# Designing a nanobody against a ribonuclease P protein

Our target is the ribonuclease P protein component from Acanthopleuribacteraceae.

Target sequence: MRDKRFLKRNHLRKSSEFQKVFQRGRKVVTYTLIFRVLPNDLPESRIGLTVSRKVGKATKRNLIKRRVREAFRERKALFPQGFDIVISPRRGILERSFQDYQKSFDILLRKLQRSGAPS

Starting nanobody, numbered sequentially like the target: EVQLVESGGGLVQAGGSLRLFCAASGFTFSSYNMAWLRQAPGKRREWVALINRGGYALYADSVKDRFTISRDNAKNTVSLQMNSLKPEDTAIYFCARFISGDYTLWGQGTQVTVSS

Computed backbone of the complex, before any changes:
């Protein structure tokens, strides 16, 4: 059973890691969040958040970050391994509910399907 | 020698299906992420699908729900099942190996032509 906690090893930390995902990752656009997804060489997936100061004050930005992390944490056991994922809010994010964040993650999970060998 | 060899291309009518194969040799196939890309006449080479070494796949929006990428680590192959083909899918299809987002090895490509 996978651990639901959001651990330090599940974070993108370095500027170079973010840049690589921005430049080479594949976009998954949803109504509330944009995901950029890049395969990594690690046993775990990692997420990074980018929340521009243009979105709002620090308290609003921190709320967005908390909601993203919680929606991820809820789904960590279902999340595929081996991806670096950069997450960005779309315009209108301050008007979205937590359910909207959850829906965005569910769309991402549906797109990251385990593929079997042809039978 | 290190190489990727595509096969399975051909002429098919719109609405039809085709399966592409990519055979890998000369490296530890199971340790790498793999992708299919395509290049239509007069256009840039574009990404179609990827499969990481854990077997998780991601698709371009234009082919989602129609194409399926898969890998067989025992046979050192990656395949692309293409269903509901459209004339817009006409292209040379390339298999590629990649590391950290860089394509490090390419095949020669296989032609897929979809007639209306």
């Amino acid at each position: 059973m996978r651990d639901k906690r959001f651990l330090k090893r599940n974070h993108l930390r370095k500027s170079s890691e973010f840049q690589k995902v921005f430049q080479r990752g594949r976009k998954v656009v949803t109504y509330t969040l944009i995901f950029r997804v890049l395969p990594n060489d690690l046993p775990e997936s990692r997420i990074g958040l980018t929340v521009s100061r243009k979105v709002g004050k620090a308290t609003k930005r921190n709320l967005i970050k908390r909601r993203v992390r919680e929606a991820f944490r809820e789904r960590k056991a279902l999340f595929p391994q081996g991806f670096d994922i950069v997450i960005s809010p779309r315009r209108g994010i301050l008007e979205r509910s937590f359910q909207d964040y959850q829906k965005s993650f569910d769309i991402l999970l549906r797109k990251l399907q385990r593929s079997g060998a042809p039978s | 020698e290190v190489q990727l060899v595509e096969s399975g291309g051909g002429l098919v009518q719109a609405g039809g299906s085709l399966r592409l194969f990519c055979a890998a040799s000369g490296f530890t196939f199971s340790s790498y992420n793999m992708a299919w890309l395509r290049q239509a006449p007069g256009k840039r080479r574009e990404w179609v699908a990827l499969i990481n070494r854990g077997g998780y796949a991601l698709y371009a929006d234009s082919v989602k729900d129609r194409f399926t990428i898969s890998r067989d680590n025992a046979k050192n192959t990656v395949s692309l099942q293409m269903n509901s083909l459209k004339p817009e899918d006409t292209a040379i299809y390339f298999c590629a190996r990649f590391i950290s987002g860089d394509y490090t090895l390419w095949g020669q490509g296989t032609q897929v032509t979809v007639s209306s």

The structures and binding effects we discuss all come from computation, not from measurement.

## Alanine in place of Phe98

Our first candidate puts alanine in place of Phe98, in the nanobody's CDR3, and the substitution is predicted to be damaging. Phenylalanine rests against the target's Pro39, whereas alanine makes no lasting contact. The backbone of binder Ser100 also loses its hydrogen bond to target Arg24. Aromatic rings pair well with proline, and this one may help hold its own loop in position too. The starting design remains the current lead.

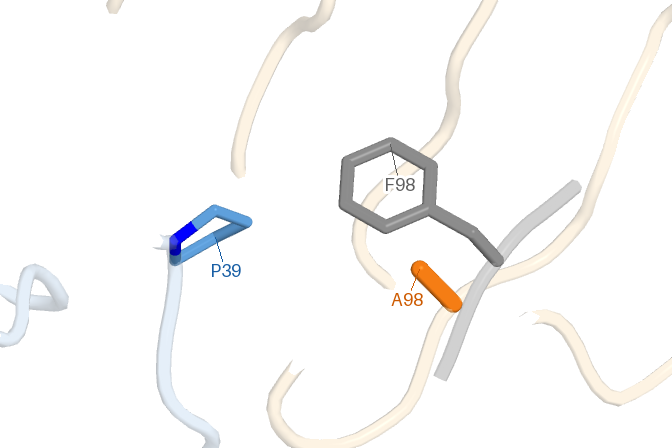
Alanine in place of Phe98 near target Pro39, with the old side chain gray, the new one orange and target residues blue. These views use one predicted model apiece and draw its polar contacts as dashes; a bond that most other predictions lack is treated as absent in the text.

## Phenylalanine in place of Leu58

Now we move to CDR2, with phenylalanine in place of Leu58. The predicted effect is damaging. Leucine nestles among the target's Arg26, Val37, Lys111 and Leu112, where even the charged residues offer hydrocarbon stems. With phenylalanine, the binder cannot be placed reliably. Both side chains are hydrophobic, so the likely difficulty is fitting a larger, rigid ring.

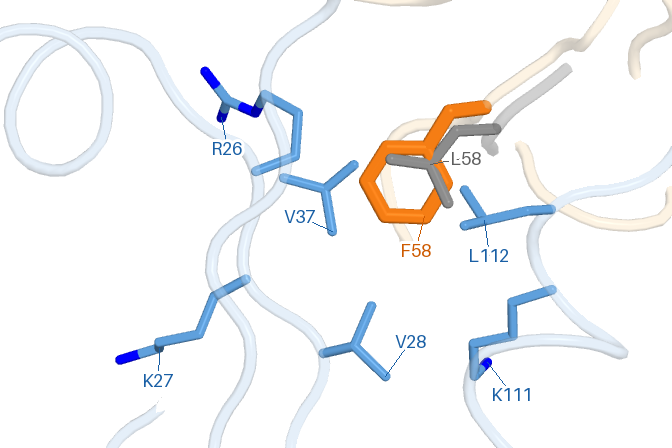
Phenylalanine in place of Leu58, with target Arg26, Val37, Lys111 and Leu112.

## Lysine in place of Tyr56, tryptophan in place of Tyr59, aspartate in place of Gly101

This candidate combines lysine in place of Tyr56, tryptophan in place of Tyr59 and aspartate in place of Gly101. Together they are predicted to be severely damaging, and no dependable binding pose emerges. In the current lead, Tyr56 lies against target Pro80, Phe83 and Arg114. Tyr59 only grazes the target's Ser115, as Gly101 does its Arg24 and Leu38. Trading a ring for a positive charge beside an arginine looks unfavorable, but we cannot separate the three effects.

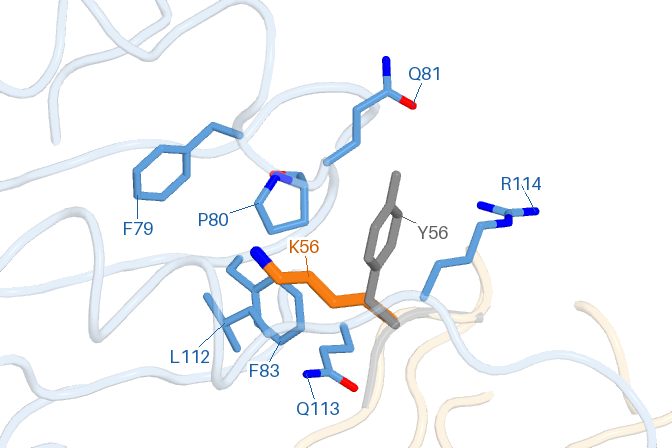
Lysine in place of Tyr56, laid onto the earlier design's pose near target Pro80, Phe83 and Arg114.

## Threonine in place of Asn52

With threonine in place of Asn52, in CDR2, the prediction is again severely damaging. Asparagine hydrogen-bonds to the backbone of target Gln81 and leans on target Phe83; the variant has no trustworthy pose. Threonine is polar too, but it is shorter and branches close to the backbone, so it probably cannot reproduce the amide's geometry.

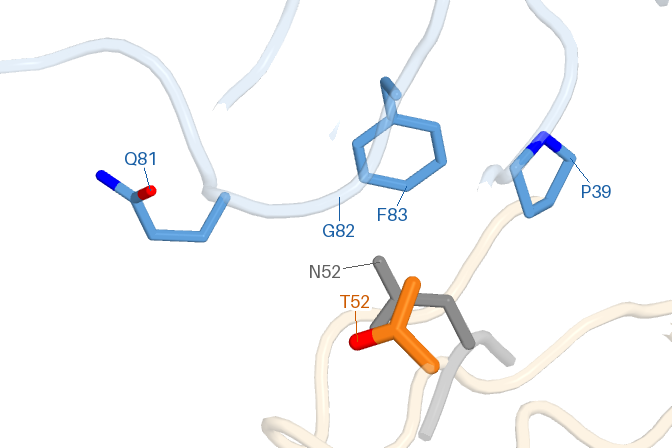
Threonine in place of Asn52, with target Pro39, Gln81, Gly82 and Phe83.

## Tyrosine in place of Ala57

What about tyrosine in place of Ala57? It is predicted to be highly damaging. This CDR2 alanine forms a backbone-to-backbone hydrogen bond with target Gln113, which brings the chains close together. Tyrosine has the same backbone atoms, yet the model no longer settles on a pose. We might infer that a large ring interferes with that close approach.

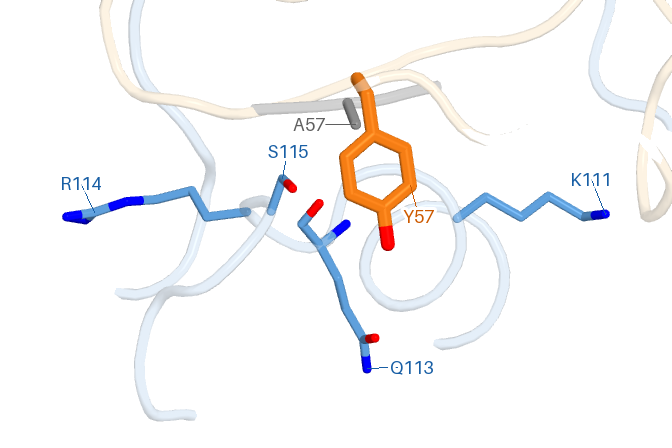
Tyrosine in place of Ala57, with target Lys111, Gln113, Arg114 and Ser115.

## Glycine in place of Tyr56

Next comes glycine in place of Tyr56, predicted to do heavy damage. The ring that covered the target's Pro80, Phe83 and Arg114 is gone, and the binder's position becomes uncertain. Because this substitution stands alone, it suggests that the side chain matters greatly, although glycine may also loosen the loop.

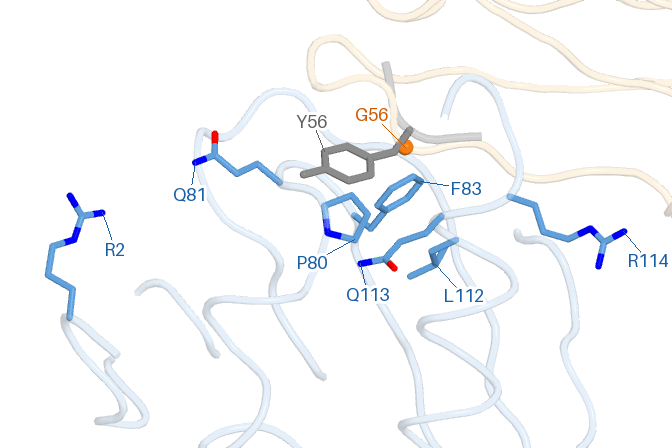
Glycine in place of Tyr56, with target Pro80, Phe83 and Arg114.

## Asparagine in place of Tyr56

Asparagine in place of Tyr56 is likewise predicted to be highly damaging, with no reliable pose. A small polar amide is presumably a poor replacement for a broad ring against target Pro80 and Phe83. Simply having a side chain here does not appear to be enough. We still have the starting design as the current lead.

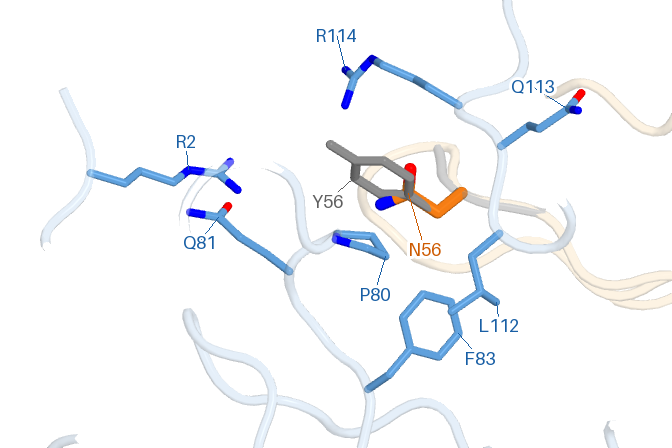
Asparagine in place of Tyr56, laid onto the earlier design's pose near target Pro80, Phe83 and Arg114.

## Alanine in place of Gly54, tryptophan in place of Tyr56, threonine in place of Ala57

Here CDR2 receives alanine in place of Gly54, tryptophan in place of Tyr56 and threonine in place of Ala57. The combination is predicted to be advantageous and becomes the current lead.

Ala54 preserves the backbone hydrogen bond to target Arg114. Trp56 keeps tyrosine's partners and extends to target Gln81, Leu112 and Gln113. Thr57 retains the backbone pairing with Gln113, adds a side-chain hydrogen bond to that residue's backbone, and touches target Ser115. Binder Leu50 also gains contact with target Phe83. A broader ring and a compact hydroxyl-bearing side chain both seem to suit this surface, but the credit belongs to the set.

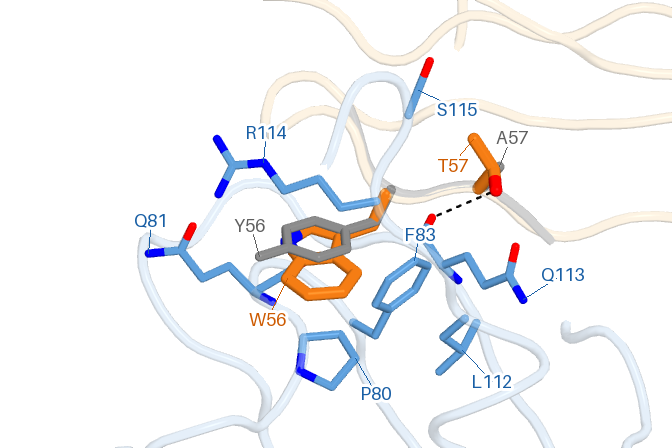
Tryptophan in place of Tyr56 and threonine in place of Ala57, with target Pro80, Gln81, Phe83 and Leu112 through Ser115.

## Tyrosine in place of Asn52, phenylalanine in place of Arg53, asparagine in place of Ser100

We now take tyrosine in place of Asn52, phenylalanine in place of Arg53 and asparagine in place of Ser100. This candidate is predicted to be severely damaging, and its pose is unresolved. In the current lead, Asn52 and Arg53 hydrogen-bond to the target backbone at Gln81 and Asp41, respectively, while Ser100 only skims the target. Replacing those CDR2 polar groups with rings could explain the result, though no substitution is isolated.

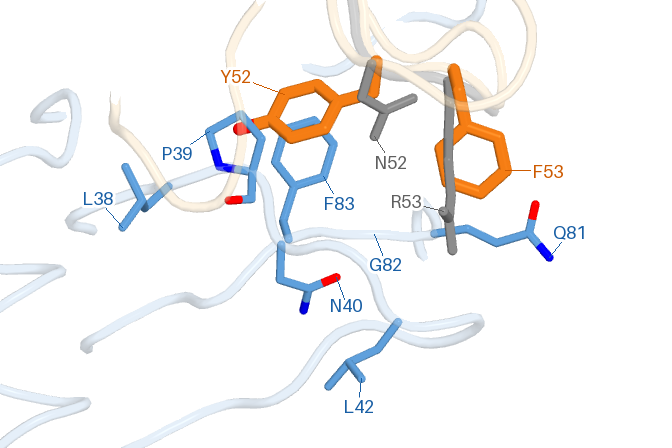
Tyrosine in place of Asn52 and phenylalanine in place of Arg53, laid onto the earlier design's pose near target Pro39, Asn40, Gln81 and Phe83.

## Phenylalanine in place of Ile99

Back in CDR3, phenylalanine in place of Ile99 is predicted to be advantageous. Isoleucine hardly reaches target Asp41, whereas the ring sits against it, and neighboring binder Phe98 gains contact with target Leu38. Aspartate is not an obvious partner for phenylalanine, so the benefit may come from shape and a better-seated loop. We carry Phe99 forward in the current lead.

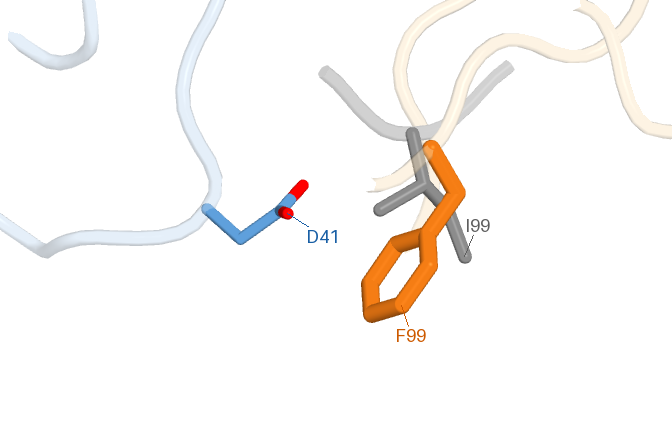
Phenylalanine in place of Ile99, beside target Asp41.

## Arginine in place of Gly55, valine in place of Thr57, asparagine in place of Leu58

This candidate has arginine in place of Gly55, valine in place of Thr57 and asparagine in place of Leu58. The predicted damage is large, and no credible pose remains. Gly55 had paired its backbone with target Ser115, where arginine might crowd the fit. Valine lacks the hydroxyl that Thr57 offered to target Gln113. Asparagine makes position 58 polar beside target Val37 and Leu112. Any or all of these could contribute.

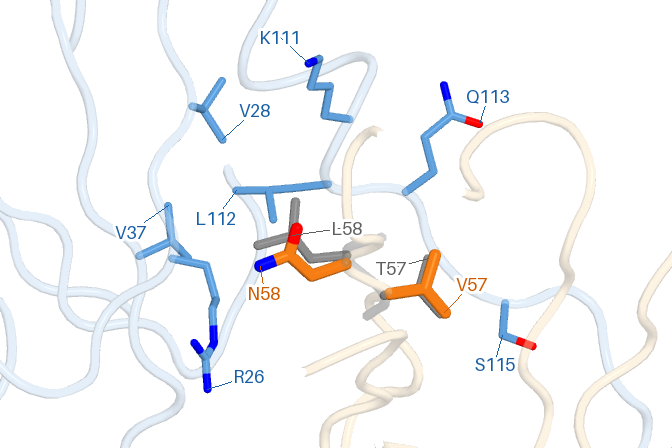
Valine in place of Thr57 and asparagine in place of Leu58, laid onto the earlier design's pose near target Val37, Leu112, Gln113 and Ser115.

## Tyrosine in place of Phe99

Tyrosine in place of Phe99 is predicted to be tolerated, with essentially no change. Either ring lies against target Asp41, and the added hydroxyl finds no new hydrogen bond. The ring itself seems to be what counts, and the current lead keeps phenylalanine.

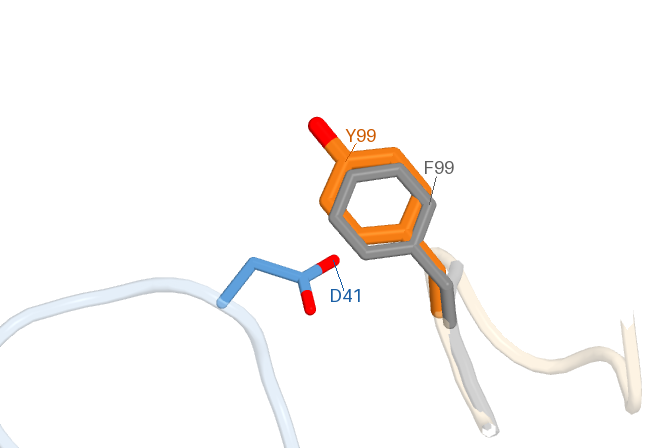
Tyrosine in place of Phe99, beside target Asp41.

## Tyrosine in place of Gly101

Further along CDR3, we put tyrosine in place of Gly101, and the prediction is advantageous. Glycine merely brushes target Arg24. Tyrosine settles against the target's Glu17, Lys20, Val21 and Asp84, hydrogen-bonds to its Arg46 and Asp84, and engages Arg24 through the backbone. Binder Asn33 also gains a hydrogen bond to target Asp41.

Notice the cost: binder Asp102 loses its salt bridge to Arg24, and binder Ser100 its backbone hydrogen bond to Lys20. Filling this space with a ring and a polar tip apparently outweighs both losses. This candidate becomes the current lead.

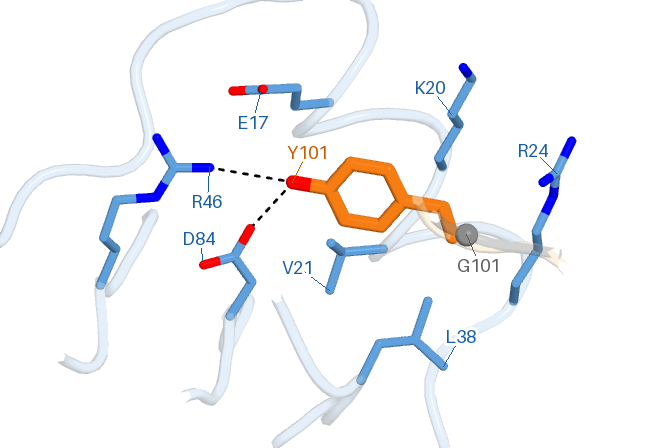
Tyrosine in place of Gly101, with target Glu17, Lys20, Val21, Arg24, Arg46 and Asp84.

## Valine in place of Leu58

For valine in place of Leu58, the predicted outcome is damaging. Valine still touches target Arg26 and Leu112 but no longer reaches Val37 or Lys111. Binder Leu50 loses target Phe83, although binder Tyr101 picks up target Leu38. Recall that phenylalanine also fared worse here: the site seems to prefer leucine's particular length and shape.

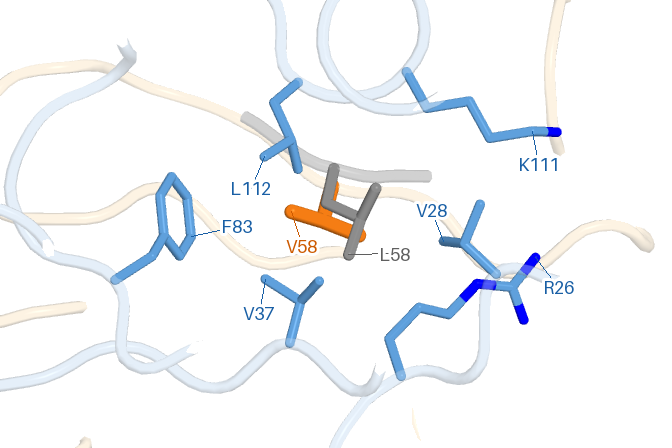
Valine in place of Leu58, with target Arg26, Val37, Lys111 and Leu112.

## Tyrosine in place of Phe98

Consider tyrosine in place of Phe98, which is predicted to be damaging. The ring stays on target Pro39 and even hydrogen-bonds to its backbone, but gives up target Leu38. Binder Asn33 loses its hydrogen bond to target Asp41, and binder Tyr101 exchanges target Val21 for Leu38. Accommodating the hydroxyl may shift the surrounding contacts, so a new hydrogen bond need not be a net gain.

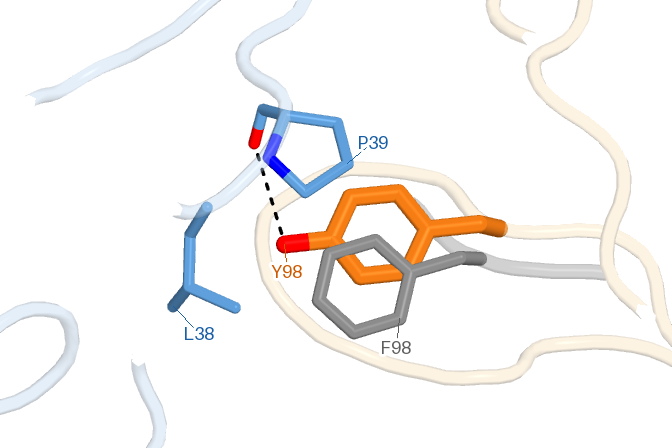
Tyrosine in place of Phe98, with target Leu38 and Pro39.

## Glycine in place of Trp56, isoleucine in place of Thr57, glycine in place of Tyr101

Here we have glycine in place of Trp56, isoleucine in place of Thr57 and glycine in place of Tyr101. The set is predicted to be severely damaging. Both glycines make only glancing contact where the rings had been extensively engaged. Ile57 keeps the backbone pairing with target Gln113 but lacks threonine's extra hydrogen bond, and binder Ala54 loses its bond to target Arg114.

Binder Asp102 regains its salt bridge to target Arg24, and binder Asn52 and Tyr59 pick up contacts, without rescuing the candidate. Losing both rings is a plausible cause, though we cannot apportion the damage.

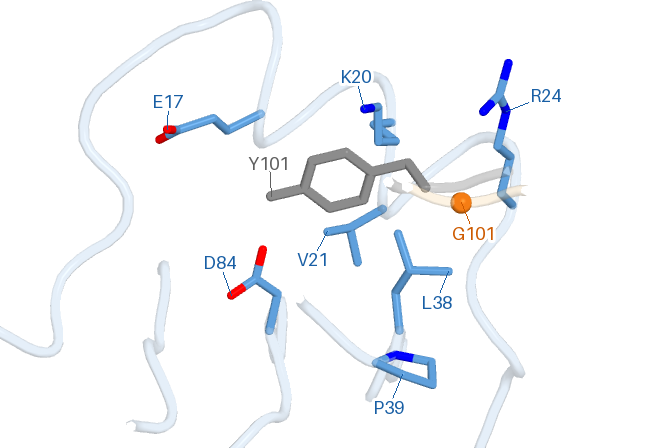
Glycine in place of Tyr101, with target Glu17, Lys20, Val21, Arg24 and Asp84.

## Tyrosine in place of Ser100

Tyrosine in place of Ser100 comes out as tolerated, with predicted binding about the same. The backbone hydrogen bond that serine now makes to target Asp41 survives, and tyrosine both touches and hydrogen-bonds to target Glu17. The contacts do not explain why these additions bring no benefit. The current lead keeps serine.

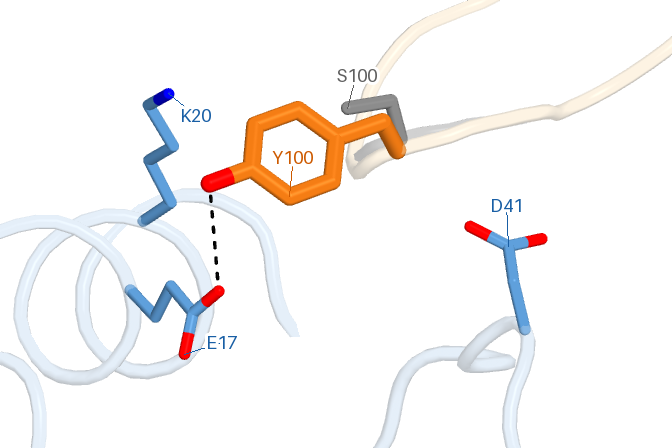
Tyrosine in place of Ser100, with target Glu17, Lys20 and Asp41.

## What this target wants from a binder

The best design overall carries Ala54, Trp56, Thr57, Phe99 and Tyr101. Its interface is modelled with confidence, and it is predicted to bind far better than the starting nanobody.

Final sequence: EVQLVESGGGLVQAGGSLRLFCAASGFTFSSYNMAWLRQAPGKRREWVALINRAGWTLYADSVKDRFTISRDNAKNTVSLQMNSLKPEDTAIYFCARFFSYDYTLWGQGTQVTVSS

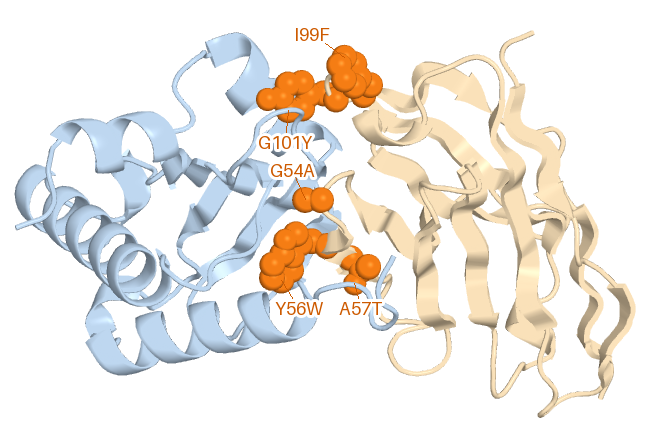
The whole final complex, with the target pale blue, the binder pale orange and side chains that differ from the start as orange spheres.

In CDR2, the predictions favor a large aromatic at position 56, covering target Pro80 and Phe83, and leucine at 58, against target Val37 and Leu112. They favor keeping Asn52 for its hydrogen bond to the target backbone. Compact residues at 54, 55 and 57 accompany backbone hydrogen bonds with target Gln113 through Ser115, though Ala54, Trp56 and Thr57 are supported only as a group.

In CDR3, they favor phenylalanine at 98 on target Leu38 and Pro39, phenylalanine or tyrosine at 99 against target Asp41, and tyrosine at 101, reaching target Arg46 and Asp84. Position 100 accepts serine or tyrosine.

They argue against glycine or asparagine at 56, threonine at 52, a bulky ring at 57, valine or phenylalanine at 58, and alanine or tyrosine at 98. Above all, the predictions favor side chains that fill available space while preserving the close backbone pairing and the packing around them.